The target is a lipocalin-like domain-containing protein from Azospirillum.

Target sequence: MTAARRCKVLGKWRLTEADQWDRAYLDLVEPAYIRFDEDGRSEMVFGALQADLGCETGVSIIFFDFEGNDEMTSIHGTGTAELAEDESLEVEISIHHGDEILIKAHRW

Starting nanobody, numbered sequentially along the chain: EVQLVESGGGLVQPGGSLTLSCAASGFTISLATMAWYRQAPGKKRELVAGISRYGGLYYMDSVKGRFTISRDNAKNSVYLQMNSLRAEDTAVYYCAAFVITGGRIRLYWGQGTLVTVSS

The two are predicted to dock like this:
């Protein structure tokens, strides 16, 4: 059994609260989530946004870039995801020429 | 007003050292996730090192053991100590911060500081 350290942020997370949106908007199209996979197939979905993530994985934090769409508009940007004290996930997102969003999540 | 001002770049020989500084104003750095990025000519910007508000650390593989990110809360500054510099480290280095103000988050960037590693 390998004793390799795994990033605590890996896996799928349900996005439940945002600083500027209610839950109905987060789940506009489908239940909002962010997923961090070891094999490089990370993605996020919330509101009308869908994006693929390119991740730089630390022990307890992931820095990521993303590319995707918000409705019909192509978007890209940068974000972070880190465990908070209460073991929820804090996700910080900056859409280039767009919104900055702070989102809380729990493991799904 | 939030500002990030990088300094400490310059010309250095391979094997040398430099310390980059990022002086922050308009927010308290201990409450922000801070990072250093770099961009070489003709290449994509890449994350070099990061330090979160919770003390989480990240280093890209090629700089592990050579670079150290740190912060000094009294001076409201973040540093990148760069040792054993190589030609491949030549780039413009940018400080970045995810800052929470008034319950909202913003990403801020500095102007960049040039590091040239050449014999």

Nothing here has been measured: all structures and all effects on binding are a model's predictions.

## Design 1: Phe98Met

The predicted effect of Phe98Met on binding is strongly unfavorable. In the starting design, Phe98 of the binder's CDR3 lies against target Thr78, Gly79, Thr80 and Glu92. With methionine, the model finds no reliable binding arrangement. A flexible chain probably covers the surface over target Gly79 less well than a flat ring.

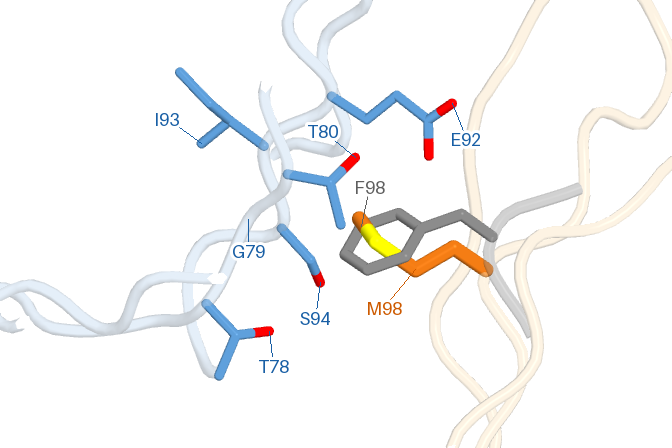
Phe98Met, with the old side chain in gray, the new in orange, and target residues including Thr78, Gly79, Thr80 and Glu92 in blue. Here and below, any dashes link polar atoms that lie close in one sampled model; some don't hold up in repeat predictions, and the text doesn't count them.

## Design 2: Phe98Tyr

For Phe98Tyr, the computed consequence for complex formation is a large loss. Tyrosine keeps the ring and adds only a hydroxyl, yet the binder can no longer be placed with confidence. The site may lack room or a partner for that polar tip.

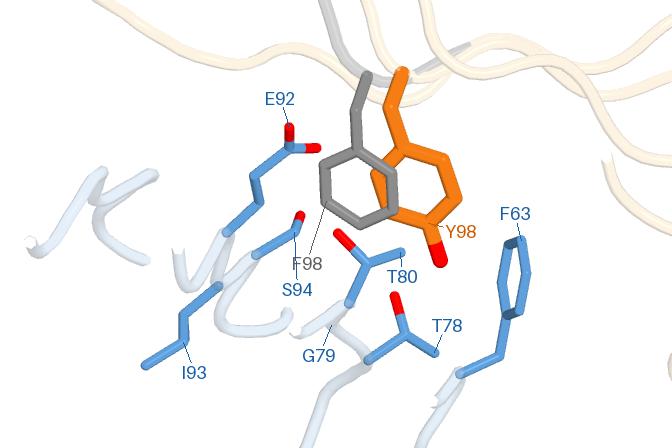
Phe98Tyr beside target Phe63, Thr78 to Thr80 and Glu92 to Ser94.

## Design 3: Ser52Asp

Ser52Asp is flagged by the model for a possible large loss of affinity. Binder Ser52, in CDR2, hydrogen-bonds to target Glu82, whereas the aspartate variant yields no dependable complex. Repulsion between neighboring carboxylates is a likely cause.

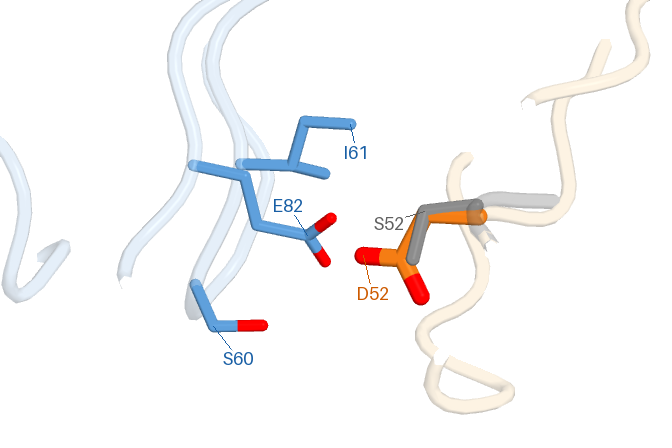
Ser52Asp, laid onto the earlier design's pose, with target Ser60, Ile61 and Glu82.

## Design 4: Tyr54Thr

For Tyr54Thr, the predicted binding verdict is strongly unfavorable. This CDR2 tyrosine rests against target Glu82 and Glu90 and hydrogen-bonds to the latter. Threonine leaves the binding mode uncertain, presumably because it is too short to supply the same surface or carry its hydroxyl as far.

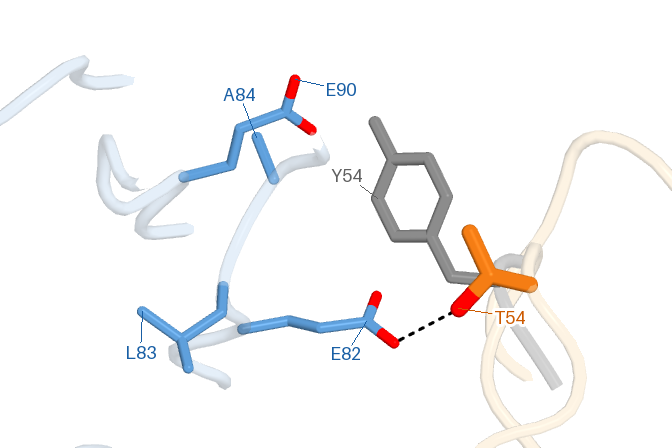
Tyr54Thr with target Glu82, Leu83, Ala84 and Glu90.

## Design 5: Tyr58Phe

The modelled effect of Tyr58Phe on binding is unfavorable. The CDR2 ring still meets target Glu56, Thr57 and Phe63, but removing the hydroxyl removes the hydrogen bond to Glu56. A new salt bridge from binder Arg53 to target Glu90 apparently does not compensate, and the starting design remains the best so far.

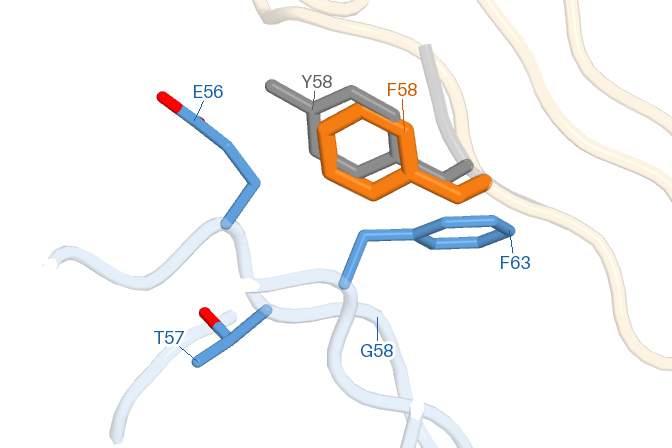
Tyr58Phe with target Glu56, Thr57, Gly58 and Phe63.

## Design 6: Ile105Leu

Ile105Leu brings a large predicted gain in complex formation, and the change is carried forward. Both isomers, in CDR3, contact target Glu92, Glu100, Ile101 and Leu102. Elsewhere, binder Arg53 gains a salt bridge to target Glu90, and binder Arg106 loses its packing against target Glu100. These differences hardly explain so large a gain; moving the branch one carbon outward may simply improve the fit.

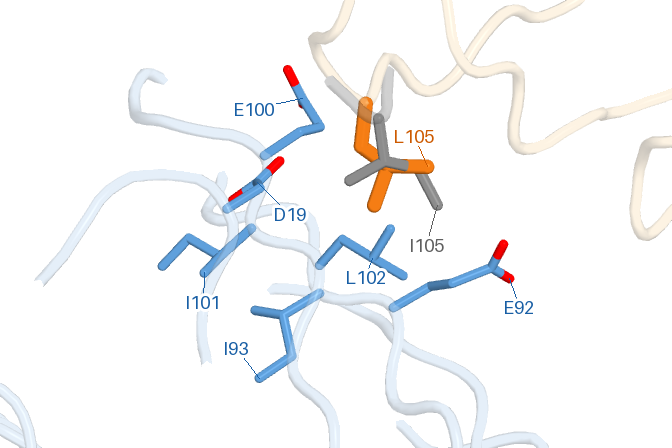
Ile105Leu among target residues including Glu92, Glu100, Ile101 and Leu102.

## Design 7: Phe98Leu

With Phe98Leu, the model signals a possible steep drop in affinity. In the best design so far, binder Phe98 spans target Gly79, Thr80, Glu92, Ile93 and Ser94. Leucine gives no convincing complex, suggesting that hydrophobicity alone cannot replace a flat ring across these two strands.

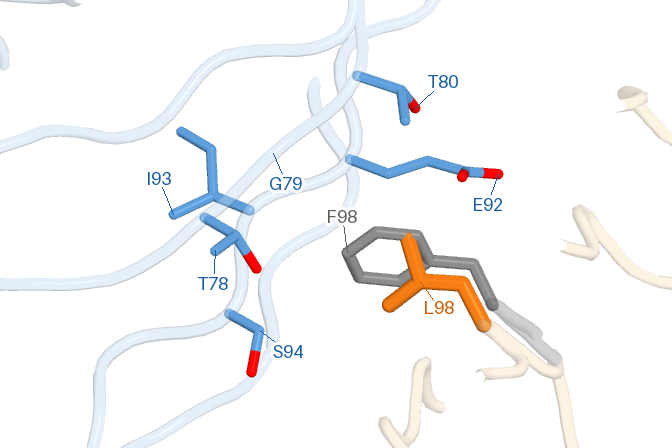
Phe98Leu with target Thr78 to Thr80 and Glu92 to Ser94.

## Design 8: Phe98Asn

On Phe98Asn, the computed binding verdict is strongly unfavorable. The ring's contacts across the two target strands give way to an unresolved interface. Asparagine's amide is planar, but probably too small and too costly to strip of water.

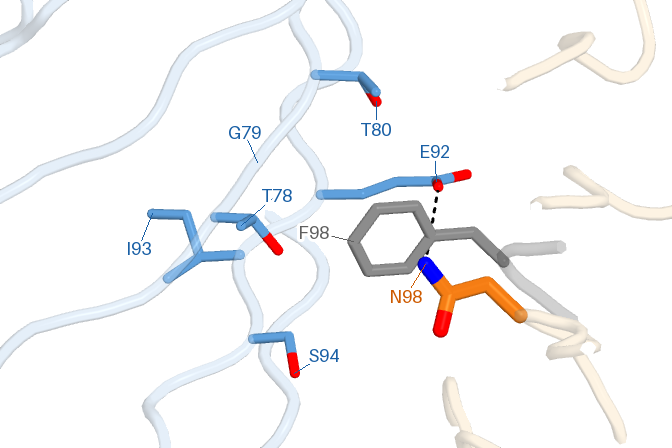
Phe98Asn with target Thr78 to Thr80 and Glu92 to Ser94.

## Design 9: Leu107Ile

The expected effect of Leu107Ile on binding is strongly unfavorable. This CDR3 residue still touches target Ser94 and adds a backbone hydrogen bond to target Glu100, while binder Ile100 reaches target Leu102. However, binder Phe98 loses target Ile93 and Ser94, and binder Arg53 loses its bridge to target Glu90. Branching next to the backbone may shift the loop, though the contacts alone do not explain the penalty.

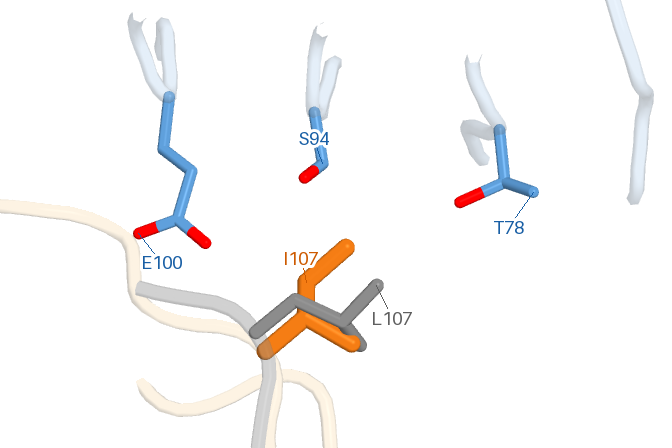
Leu107Ile with target Thr78, Ser94 and Glu100.

## Design 10: Gly103Asp

Gly103Asp makes essentially no difference to predicted complex formation and is not kept. Glycine and aspartate alike only graze target Asp19. This CDR3 position seems peripheral enough for the added charge to stay in water.

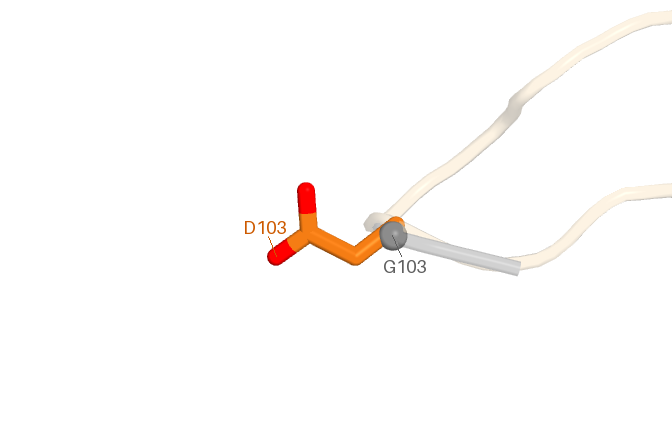
Gly103Asp, with no target residue near enough to be drawn.

## Design 11: Leu105Lys

Leu105Lys is flagged in the prediction for a possible large affinity loss. Binder Leu105 nestles among target Glu92, Glu100, Ile101 and Leu102, and lysine leaves no trustworthy docked structure. Despite the nearby acids, this spot appears to need compact nonpolar packing, which the methylene groups of glutamate can also support.

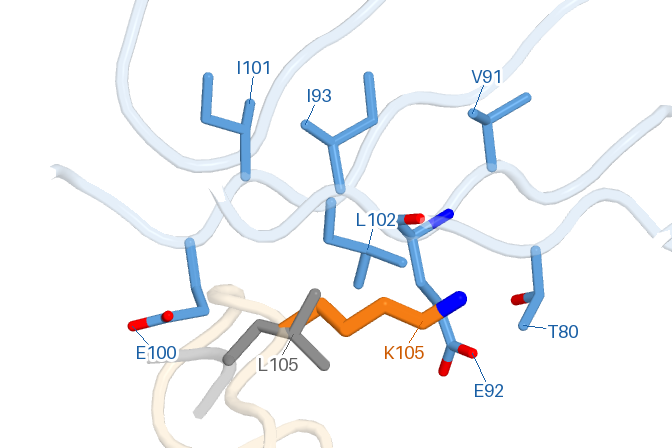
Leu105Lys, laid onto the earlier design's pose, with target residues including Glu92, Glu100, Ile101 and Leu102.

## Design 12: Tyr58His

For Tyr58His, the modelled binding verdict is favorable, and the change joins Ile105Leu. Histidine keeps the hydrogen bond to target Glu56 and the packing against target Glu56, Thr57, Gly58 and Phe63. It adds a hydrogen bond to the Thr57 backbone, so a ring with two nitrogens may suit this polar patch better.

Elsewhere, binder Arg45 bonds to target Thr78 and binder Ile100 meets target Leu102. Binder Arg53 gives up target Glu90, and binder Phe98 gives up target Ile93 and Ser94.

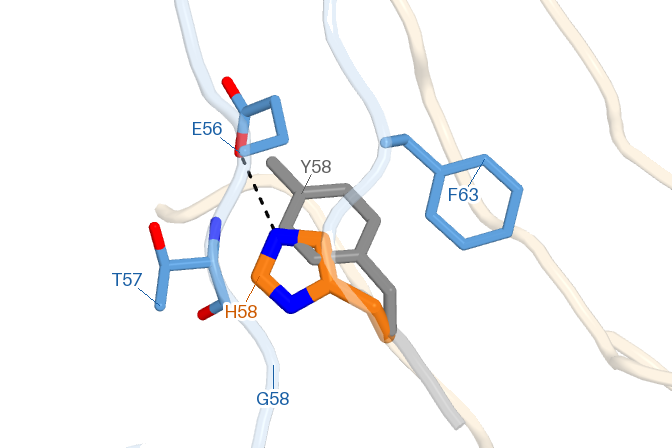
Tyr58His with target Glu56, Thr57, Gly58 and Phe63.

## Design 13: Arg53His

The predicted effect of Arg53His on binding is strongly unfavorable. The CDR2 arginine forms a salt bridge with target Glu92, while histidine, shorter and mostly uncharged, makes no lasting contact. Small shifts in CDR3 packing around target Ser94 and Leu102 apparently cannot offset the missing ion pair.

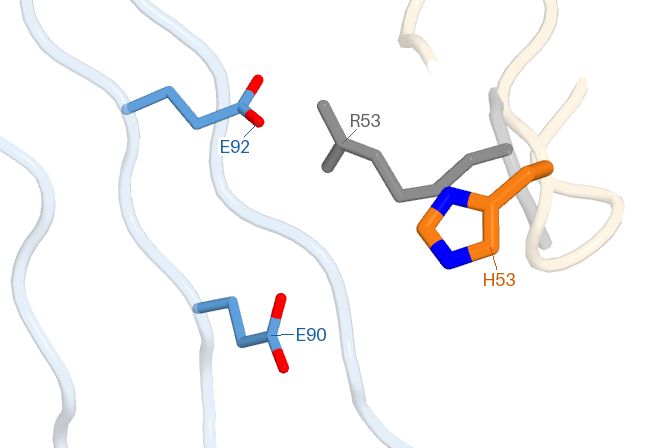
Arg53His with target Glu90 and Glu92.

## Design 14: Gly50Ala

For Gly50Ala, the computed consequence for complex formation is a large loss. Binder Gly50, in CDR2, only brushes target Phe63, yet one added methyl group leaves the binder without a reliable placement. The glycine may matter for the space it leaves for that ring.

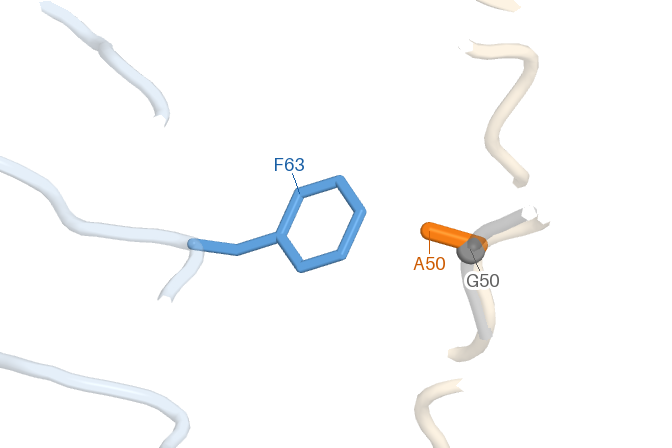
Gly50Ala, laid onto the earlier design's pose, with target Phe63.

## Design 15: Ser52Gly

With Ser52Gly, the model signals a possible affinity gain, and the change is kept. Glycine gives up serine's hydrogen bond to target Glu82 and only skims that residue and target Ile61. However, binder Arg53 gains a backbone hydrogen bond to target Glu82 and a salt bridge to target Glu90. Binder Thr33 also bonds to target Glu92, while binder Arg45 releases target Thr78. Removing the side chain plausibly lets CDR2 settle closer.

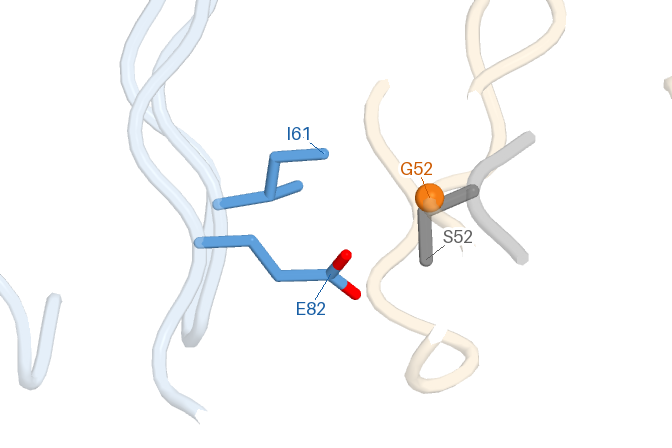
Ser52Gly with target Ile61 and Glu82.

## Design 16: Gly56Asn

On Gly56Asn, the predicted binding verdict is neutral, so glycine stays. Asparagine retains this CDR2 position's backbone hydrogen bond to target Glu82, adds another through its side chain, and contacts target Ser60, Ile61 and Glu82. Two lost hydrogen bonds may cancel the benefit: binder Gly55 to target Glu82, and binder His58 to target Thr57.

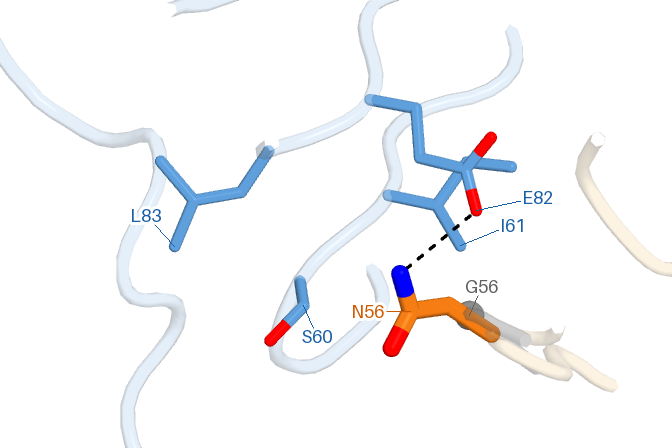
Gly56Asn with target Ser60, Ile61, Glu82 and Leu83.

## Design 17: Arg106His

The computed effect of Arg106His on binding is essentially null, and the change is not kept. The CDR3 salt bridge to target Glu100 dwindles to a glancing contact, and binder Leu105 also stops packing there. This ion pair may contribute little, perhaps because water screens it.

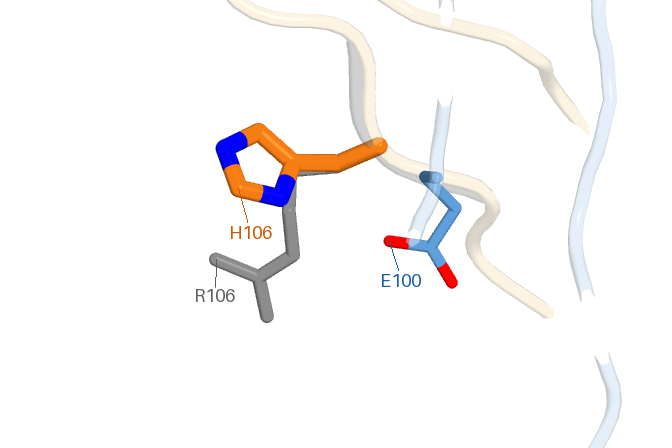
Arg106His with target Glu100.

## What the target asks of a binder

The best design overall is design 15, Ser52Gly/Tyr58His/Ile105Leu, which has a confidently modelled interface and is predicted to bind far better than the start.

Final sequence: EVQLVESGGGLVQPGGSLTLSCAASGFTISLATMAWYRQAPGKKRELVAGIGRYGGLHYMDSVKGRFTISRDNAKNSVYLQMNSLRAEDTAVYYCAAFVITGGRLRLYWGQGTLVTVSS

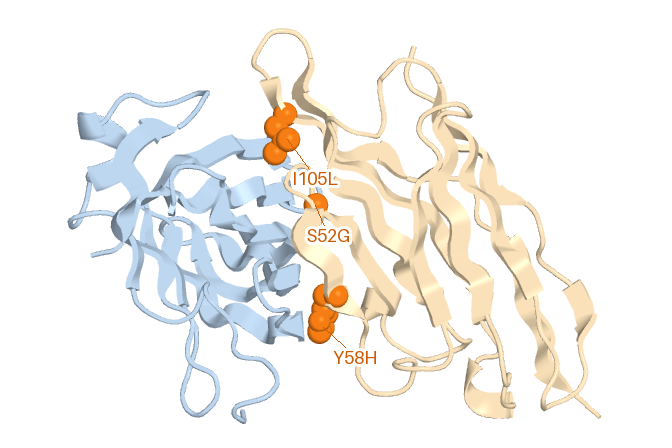
The final complex, with the target in pale blue, the binder in pale orange and the side chains that differ from the start as orange spheres.

The target presents glutamate-rich strands, yet the predictions favor precise shape as much as complementary charge. In the binder's CDR3, they favor phenylalanine at 98 over methionine, tyrosine, leucine or asparagine, and leucine over isoleucine at both 105 and 107.

In CDR2, they favor Arg53 reaching target Glu90 and Glu92, and Tyr54 lying across target Glu82 and Glu90. Position 58 does best with a ring that can hydrogen-bond to target Glu56, histidine ahead of tyrosine. Glycine is preferred at 50 and 52, probably allowing the close approach in which the backbone of binder residues 53 to 56 holds target Glu82.

The predictions argue against added bulk at binder position 50, an acid at 52, histidine at 53 and lysine at 105. They are indifferent to the changes tried at 56, 103 and 106, so a bond gained or lost is best judged together with what happens around it.